# Antibody variants against the S1 motif domain of ribosomal protein bS1

The target is an S1 motif domain from the small ribosomal subunit protein bS1 of Escherichia coli O157:H7.

Target sequence: GAIVTGKVTAVDAKGATVELADGVEGYLRASEASRDRVEDATLVLSVGDEVEAKFTGVDRKNRAISLSVR

The site centers on target residues T42 to V51. A short helix presents T42, L43 and V44, a loop carries S46 and V47, and the following strand holds the acidic pair D49 and E50. Target K7, T9 and D36 flank this stretch.

The binder is an antibody Fv, numbered sequentially along each chain.

Starting design: VH: QVQLVQSGAEVKKPGASVKVSCKASGYTFTSYNINWVRQAPGQGLEWMGDIYPGNGVTQYDKKFQGRVTMTRDTSISTAYMELSRLRSDDTAVYYCARRGTKAYITHAMAVWGQGTTVTVSS VL: DIQMTQSPSFLSASVGDRVTITCRASQGILNRLAWYQQKPEKAPKRLIYARNNLYSGVPSRFSGSGSGTEFTLTISSLQPEDFATYYCQQRYGLTMTFGQGTKLEIK

A model of the two together, with the target as the first chain:
Amino acid sequence: GAIVTGKVTAVDAKGATVELADGVEGYLRASEASRDRVEDATLVLSVGDEVEAKFTGVDRKNRAISLSVR
Amino acid sequence: QVQLVQSGAEVKKPGASVKVSCKASGYTFTSYNINWVRQAPGQGLEWMGDIYPGNGVTQYDKKFQGRVTMTRDTSISTAYMELSRLRSDDTAVYYCARRGTKAYITHAMAVWGQGTTVTVSS
Amino acid sequence: DIQMTQSPSFLSASVGDRVTITCRASQGILNRLAWYQQKPEKAPKRLIYARNNLYSGVPSRFSGSGSGTEFTLTISSLQPEDFATYYCQQRYGLTMTFGQGTKLEIK
Repeated sequence: GAIVTGKVTAVDAKGATVELADGVEGYLRASEASRDRVEDATLVLSVGDEVEAKFTGVDRKNRAISLSVR
Repeated sequence: QVQLVQSGAEVKKPGASVKVSCKASGYTFTSYNINWVRQAPGQGLEWMGDIYPGNGVTQYDKKFQGRVTMTRDTSISTAYMELSRLRSDDTAVYYCARRGTKAYITHAMAVWGQGTTVTVSS
Repeated sequence: DIQMTQSPSFLSASVGDRVTITCRASQGILNRLAWYQQKPEKAPKRLIYARNNLYSGVPSRFSGSGSGTEFTLTISSLQPEDFATYYCQQRYGLTMTFGQGTKLEIK
């Protein structure tokens, strides 16, 4: 649950890599990238965007902290 | 205070290239994308693309892909837009611009350069 | 790309009038729409983000609404300083696009 702020450093259809304040990397899946569900994260996120997101756990597939903007 | 200061006006012939600079001050240059927007005389605004200075990643509108290159030099806090194979309908004022905040939801551009007039004539 | 079409392209109105400018997107944009005001020989000034949120310093006579593909900017009582060109802009997907503009002139 904590709210964190990070910078999108990479994005593709599946999701976005987010650099967090202390060098920790987060991952924001396309399904979690906006209130309205999208299947392609590039529709709602771009490299350079700052996002506020909820910490939701560990994303084992992407080896990162799991994030959601919902 | 946040400022974007652009290079001066250019007159070019068709087929040439132009490179416009945008020097940023008053903020952390690598933290905000620089957008490039042009406006032909009497016409509307046209987004060309942007660059994230933190890692140099760019996105271009498809209309300009193959002719535009956006770069930056972080040591002097300066972004560049180069447009090649110029033609008469590239005559426009070219702006660099930045969002007011880093948050993606507040996407409107708050800080604009003064504009650079590029005239392409034979 | 997502195309943005404004209507009308040109509008003549008097001080005190209520005016509405429409912006239509070629597909849904999740309310990721901004409005700008531009006066001659000046850079654009932001008015509204995310369809209906006013930026600080923007007079309350400006409002935005809409959803899906159709969005409006309303000025409830025109003032002399509101005669300008207005642009919508979307940020849904990899690129941004502006509408072609609506020039609002004094009648």

All structures here are generated by a model, and the effects on binding are predicted from them rather than measured. Each mutant is made from and compared with the working design, the best one up to that point.

## The light chain at the target helix

The first mutant is light-chain L30K, replacing a CDR-L1 leucine that rests against target D36. Predicted affinity is lower, so the leucine stays. The mutant cannot be placed reliably on the target. Although lysine could in principle pair with the aspartate, the leucine's compact nonpolar surface may be more useful here.

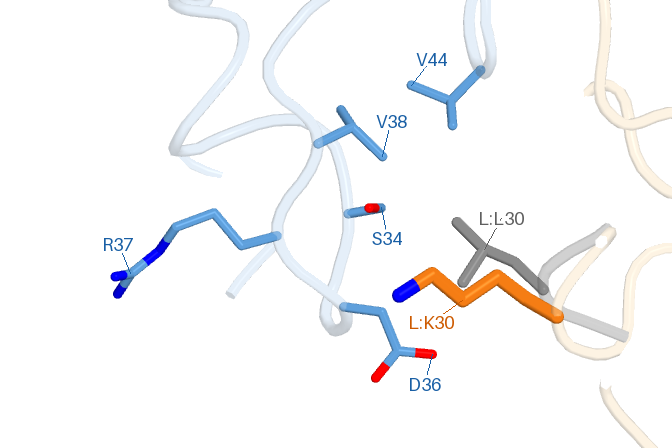
Light-chain L30K overlaid on the working design's pose, with the old side chain gray, the new one orange, and target S34, D36, R37, V38 and V44 blue. Here and below, any dashes link polar atoms that lie close in one sampled model; the text follows the consensus of the predictions, so the two can differ.

Light-chain Y92F removes the hydroxyl from a CDR-L3 tyrosine lying against target L43 and V44. Predicted affinity is essentially unchanged, and the working design keeps tyrosine. Phenylalanine touches the same residues, which suggests that the ring supplies the contact and the hydroxyl adds little.

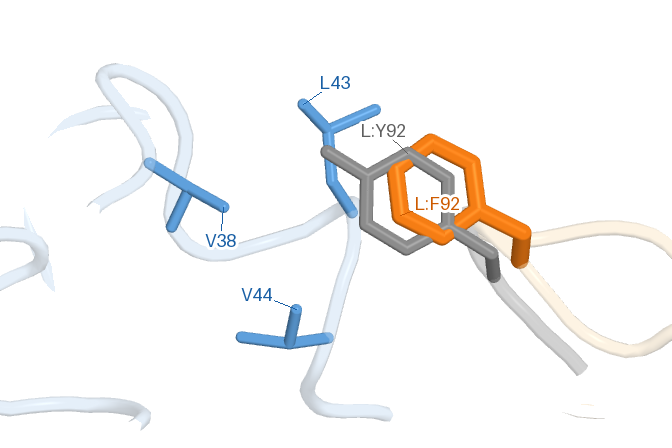
Light-chain Y92F beside target V38, L43 and V44.

The next mutant combines heavy-chain Q59T with light-chain L94F. The glutamine only grazes target S46, while the leucine sits against target T42. The pair lowers predicted affinity and is dropped. Its contacts are uncertain. A rigid ring might crowd target T42, but either substitution could be responsible.

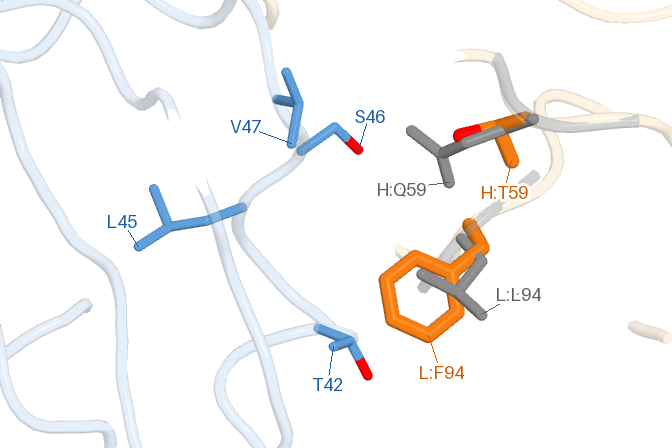
Heavy-chain Q59T and light-chain L94F, overlaid near target T42, L45, S46 and V47.

Light-chain R32W replaces an arginine that both lies against target V44 and hydrogen-bonds to its backbone. Predicted affinity comes out lower, and arginine is retained. No dependable structure emerges, but tryptophan probably lacks the flexible reach needed to cover the valine while also donating that bond.

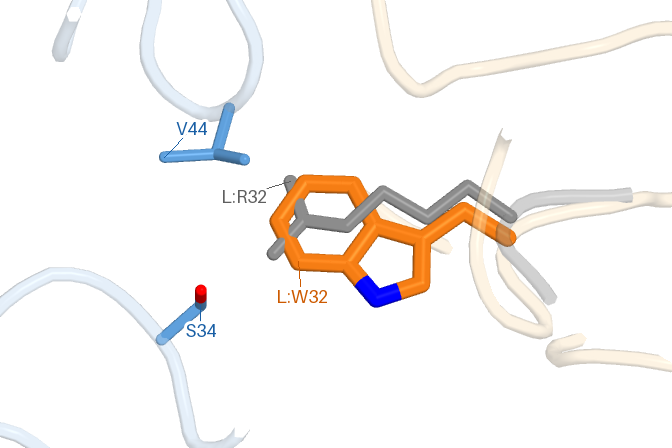
Light-chain R32W, overlaid near target S34 and V44.

## CDR-H3 and the neighboring light-chain loops

Heavy-chain R99K/Y104N alters CDR-H3 where it meets the acidic strand. The arginine forms a salt bridge with target D49, and the tyrosine contacts target D49 and V51 while its backbone bonds to that of target E50. This mutant has lower predicted affinity and is set aside, with its pose unresolved. Lysine keeps the charge but has less reach and fewer bonding options, while asparagine gives up the ring, so either could contribute.

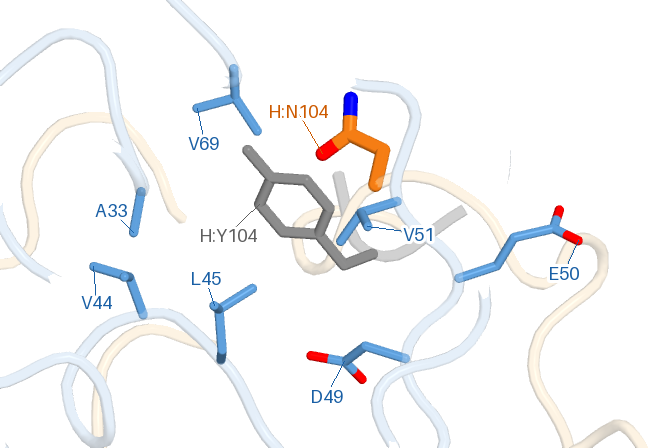
Heavy-chain Y104N, overlaid among target A33, V44, L45, D49, E50, V51 and V69.

Light-chain Y92P puts proline in place of the ring that covers target L43 and V44. Predicted affinity is lower, and tyrosine remains. The new contacts cannot be assigned with confidence. Since phenylalanine is tolerated, loss of the aromatic surface is a plausible cause, though proline may also distort the loop.

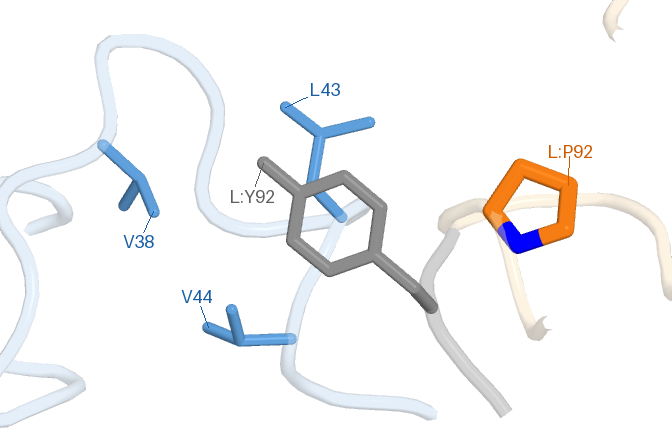
Light-chain Y92P with target V38, L43 and V44.

Next door, light-chain G93T adds a branched side chain to a glycine whose backbone hydrogen-bonds to the backbone of target L43. The result is lower predicted affinity, so glycine is kept. There is no trustworthy pose to inspect. Backbone pairing needs a close approach, which threonine may hinder through its bulk or its narrower range of conformations.

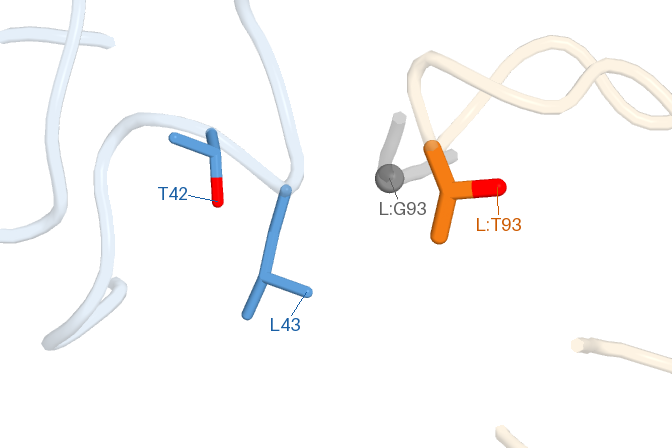
Light-chain G93T, overlaid near target T42 and L43.

Light-chain L30R returns to the leucine beside target D36, this time with a longer basic residue. Predicted affinity is lower, and the substitution is discarded. As with lysine, the complex is poorly defined. Together these mutants suggest that a nearby aspartate is not enough to make positive charge worth the loss of leucine.

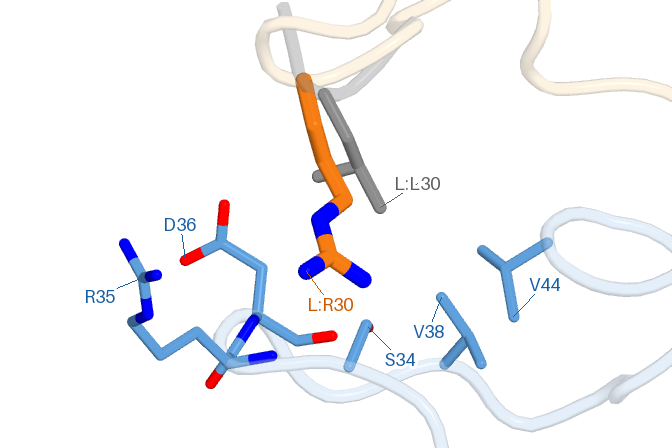
Light-chain L30R, overlaid near target S34, R35, D36, V38 and V44.

Heavy-chain K102R exchanges one basic residue for another at a CDR-H3 position in marginal contact with target E50. Arginine gives lower predicted affinity, leaving lysine in place. The mutant's placement is uncertain, and so faint an original contact does not explain the loss.

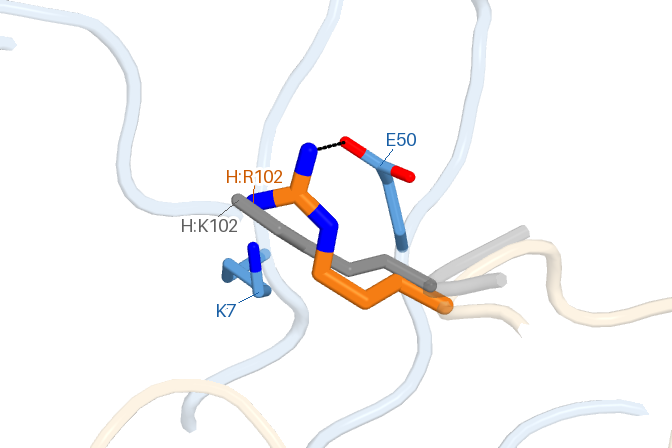
Heavy-chain K102R with target K7 and E50.

## CDR-H2 and CDR-L2

Heavy-chain Y52S/V57I changes the CDR-H2 residues that lie against target V47, with the tyrosine also covering target G48. Predicted affinity is lower, and neither substitution is carried forward. The model gives no firm view of the new contacts. Serine removes a broad ring and isoleucine adds just one carbon, making the former the likelier cause, although this mutant cannot separate them.

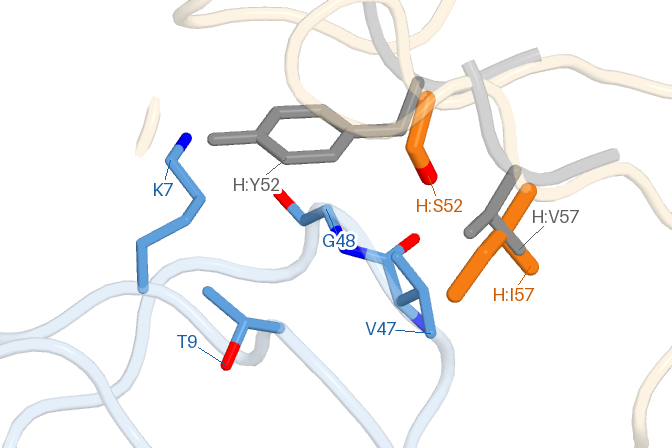
Heavy-chain Y52S/V57I, overlaid near target K7, T9, V47 and G48.

Light-chain Y55A trims a CDR-L2 tyrosine that has no consistent contact with the target. Predicted affinity is higher, and this mutant becomes the working design. Alanine makes no regular contact either, so direct interactions do not account for the gain. Removing the ring may let nearby loops settle differently.

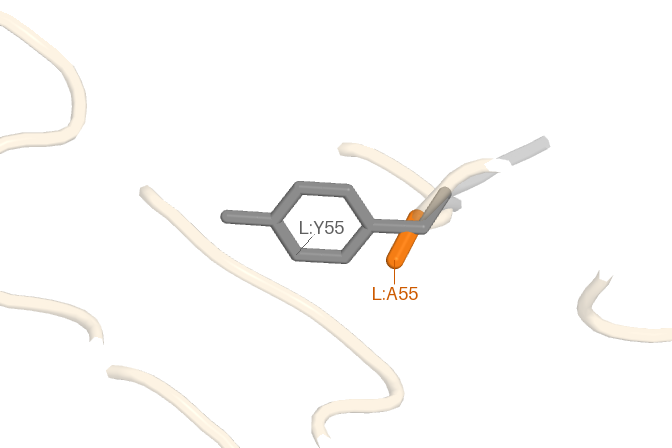
Light-chain Y55A, with no target residue close enough to draw.

## Around the target's S46 and V47 loop

Light-chain R91S/G93S places two serines in CDR-L3. In the starting design the arginine bonds to target S46 and D49, but in the working design it only brushes target L43 and S46. The glycine still pairs with the backbone of target L43. Predicted affinity is far lower, and both original residues stay. No reliable pose is found. A side chain at light-chain position 93 may be unwelcome, as with threonine, but losing the arginine could matter too.

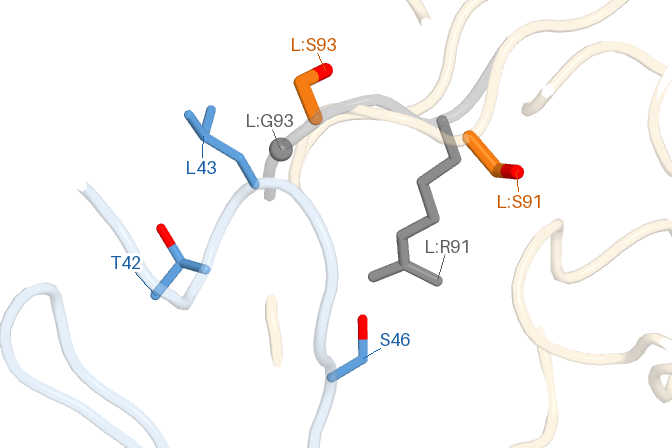
Light-chain R91S/G93S, overlaid near target T42, L43 and S46.

Heavy-chain N33Q comes together with light-chain L94T. The asparagine hydrogen-bonds to the backbone of target V47, and the leucine leans on target T42. With both changed, predicted affinity is much lower and the pair is rejected. The binding geometry is unclear. Glutamine may carry its amide too far for the bond, and threonine offers less nonpolar surface, but their shares of the loss are unknown.

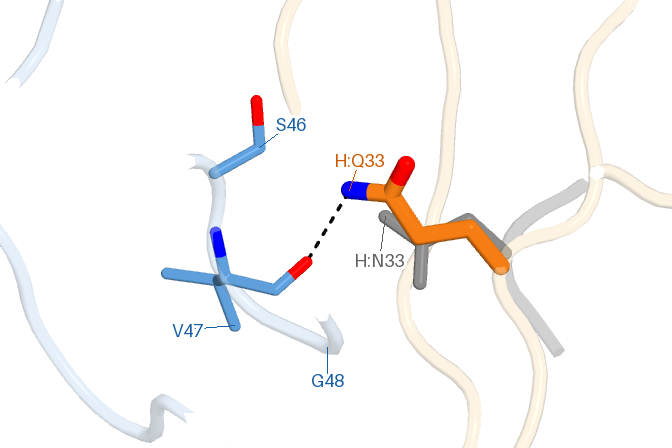
Heavy-chain N33Q with target S46, V47 and G48.

## CDR-H3 and the second CDRs

Heavy-chain A110G, at the base of CDR-H3, is paired with light-chain R51A in CDR-L2. Neither original residue stays in touch with the target. The combination has higher predicted affinity, and both substitutions join light-chain Y55A in the working design. The new residues also lack persistent target contacts, which leaves the gain unexplained. Smaller side chains might give CDR-H3 room to adjust, but neither substitution can be credited alone.

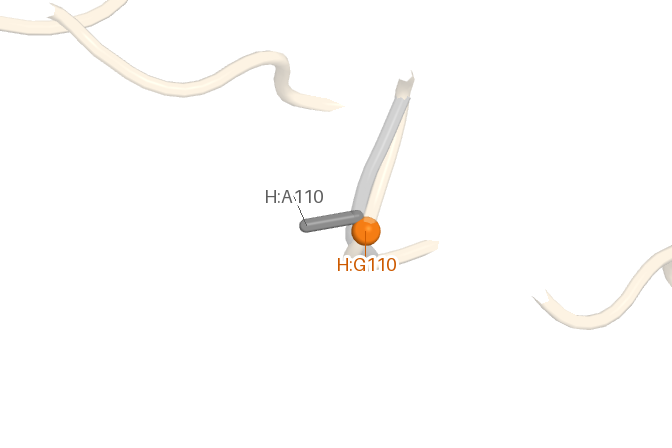
Heavy-chain A110G, with no target residue near enough to show.

Heavy-chain Y104H substitutes a smaller, more polar ring. In the current working design, this tyrosine lies against target V44 and L45 and hydrogen-bonds to the backbone of target A33. Predicted affinity holds about level, and tyrosine is kept. Histidine has no stable target contact, and light-chain R32 also loses its bond to the backbone of target V44. The contacts do not explain why this costs so little, and those interactions may matter less than they appear to.

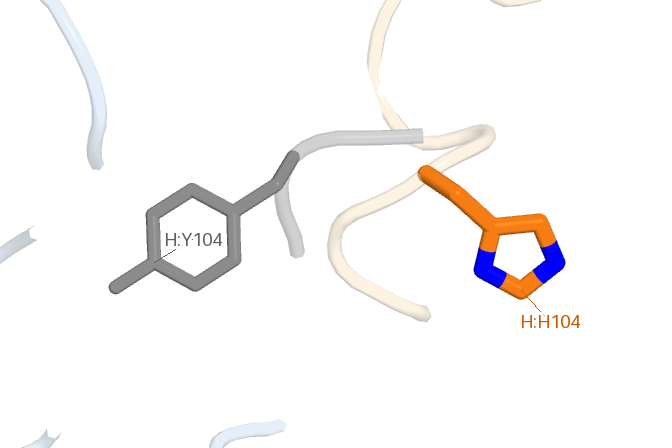
Heavy-chain Y104H, with no target residue within drawing range.

Heavy-chain V57W greatly enlarges a side chain that touches target V47. There is no appreciable change in predicted affinity, so valine stays. Tryptophan meets the same target valine, suggesting a position with room for extra bulk but little to gain from it.

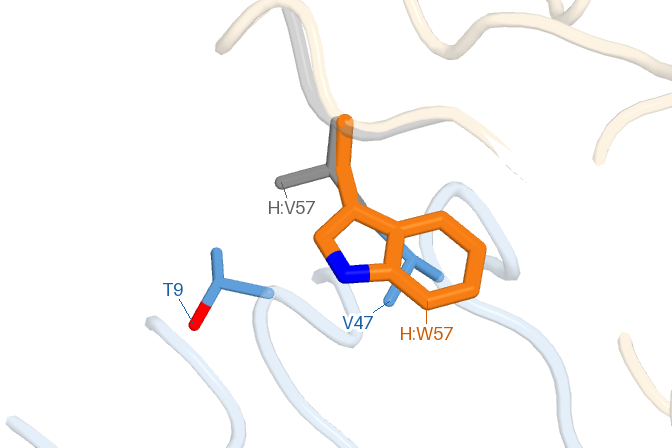
Heavy-chain V57W beside target T9 and V47.

Heavy-chain V57I, now on its own, modestly extends the same valine next to target V47. Predicted affinity is about the same, and the working design is unchanged. Isoleucine preserves the contact. This points to Y52S as the costly half of heavy-chain Y52S/V57I, although the working design has changed since that comparison.

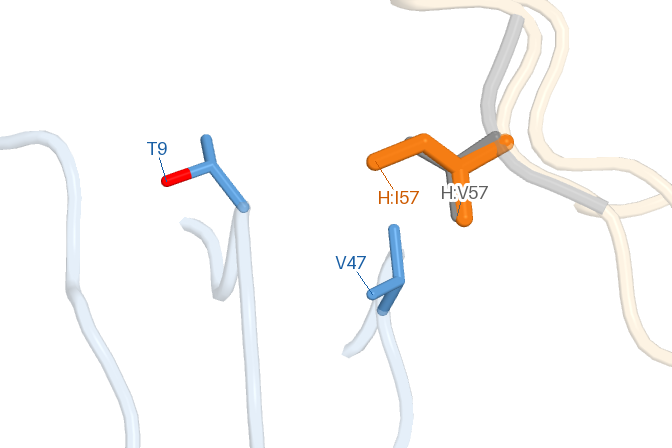
Heavy-chain V57I beside target T9 and V47.

## The interface as a whole

The best design of the series carries heavy-chain A110G and light-chain R51A/Y55A. Its predicted affinity is far higher than that of the starting design, and its interface is modelled with moderate confidence.

Final design: VH: QVQLVQSGAEVKKPGASVKVSCKASGYTFTSYNINWVRQAPGQGLEWMGDIYPGNGVTQYDKKFQGRVTMTRDTSISTAYMELSRLRSDDTAVYYCARRGTKAYITHAMGVWGQGTTVTVSS VL: DIQMTQSPSFLSASVGDRVTITCRASQGILNRLAWYQQKPEKAPKRLIYAANNLASGVPSRFSGSGSGTEFTLTISSLQPEDFATYYCQQRYGLTMTFGQGTKLEIK

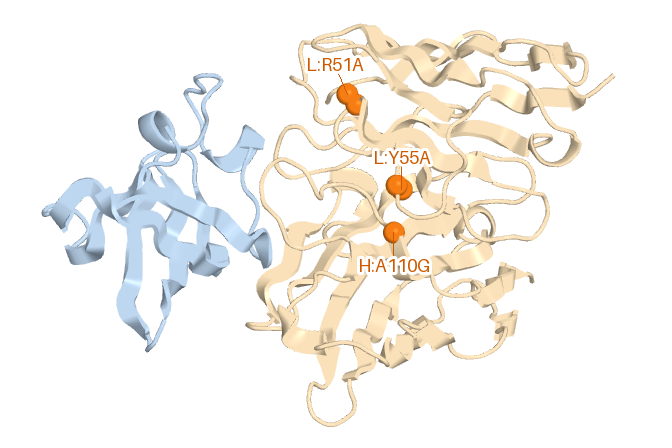
The whole final complex, with the target pale blue, the binder pale orange and the side chains that differ from the start as orange spheres.

None of the retained substitutions makes a steady target contact, yet CDR-H3 engages differently. Heavy-chain T101 and A103 now pair with the backbone of target E50, heavy-chain K102 forms a salt bridge with that glutamate, and heavy-chain R99 bonds to the backbone of target V47 while keeping its bridge to target D49.

Along the acidic strand and the loop before it, the predictions favor keeping heavy-chain K102 and, on evidence from paired substitutions only, arginine at heavy-chain 99, a short amide at heavy-chain 33 and an aromatic ring at heavy-chain 52. Heavy-chain 57 accepts hydrophobic residues of varied size, and heavy-chain 104 tolerates histidine.

Around the helix, they favor a light chain with leucine at 30, arginine at 32, an aromatic ring at 92 and glycine at 93. Light-chain R91 and L94 also seem worth keeping, though neither is tested alone. Outside the direct contacts, they favor small residues at light-chain 55 and, taken together, light-chain 51 and heavy-chain 110. They weigh against positive charge at light-chain 30, tryptophan at light-chain 32, proline at light-chain 92, added bulk at light-chain 93 and even the conservative swap to arginine at heavy-chain 102.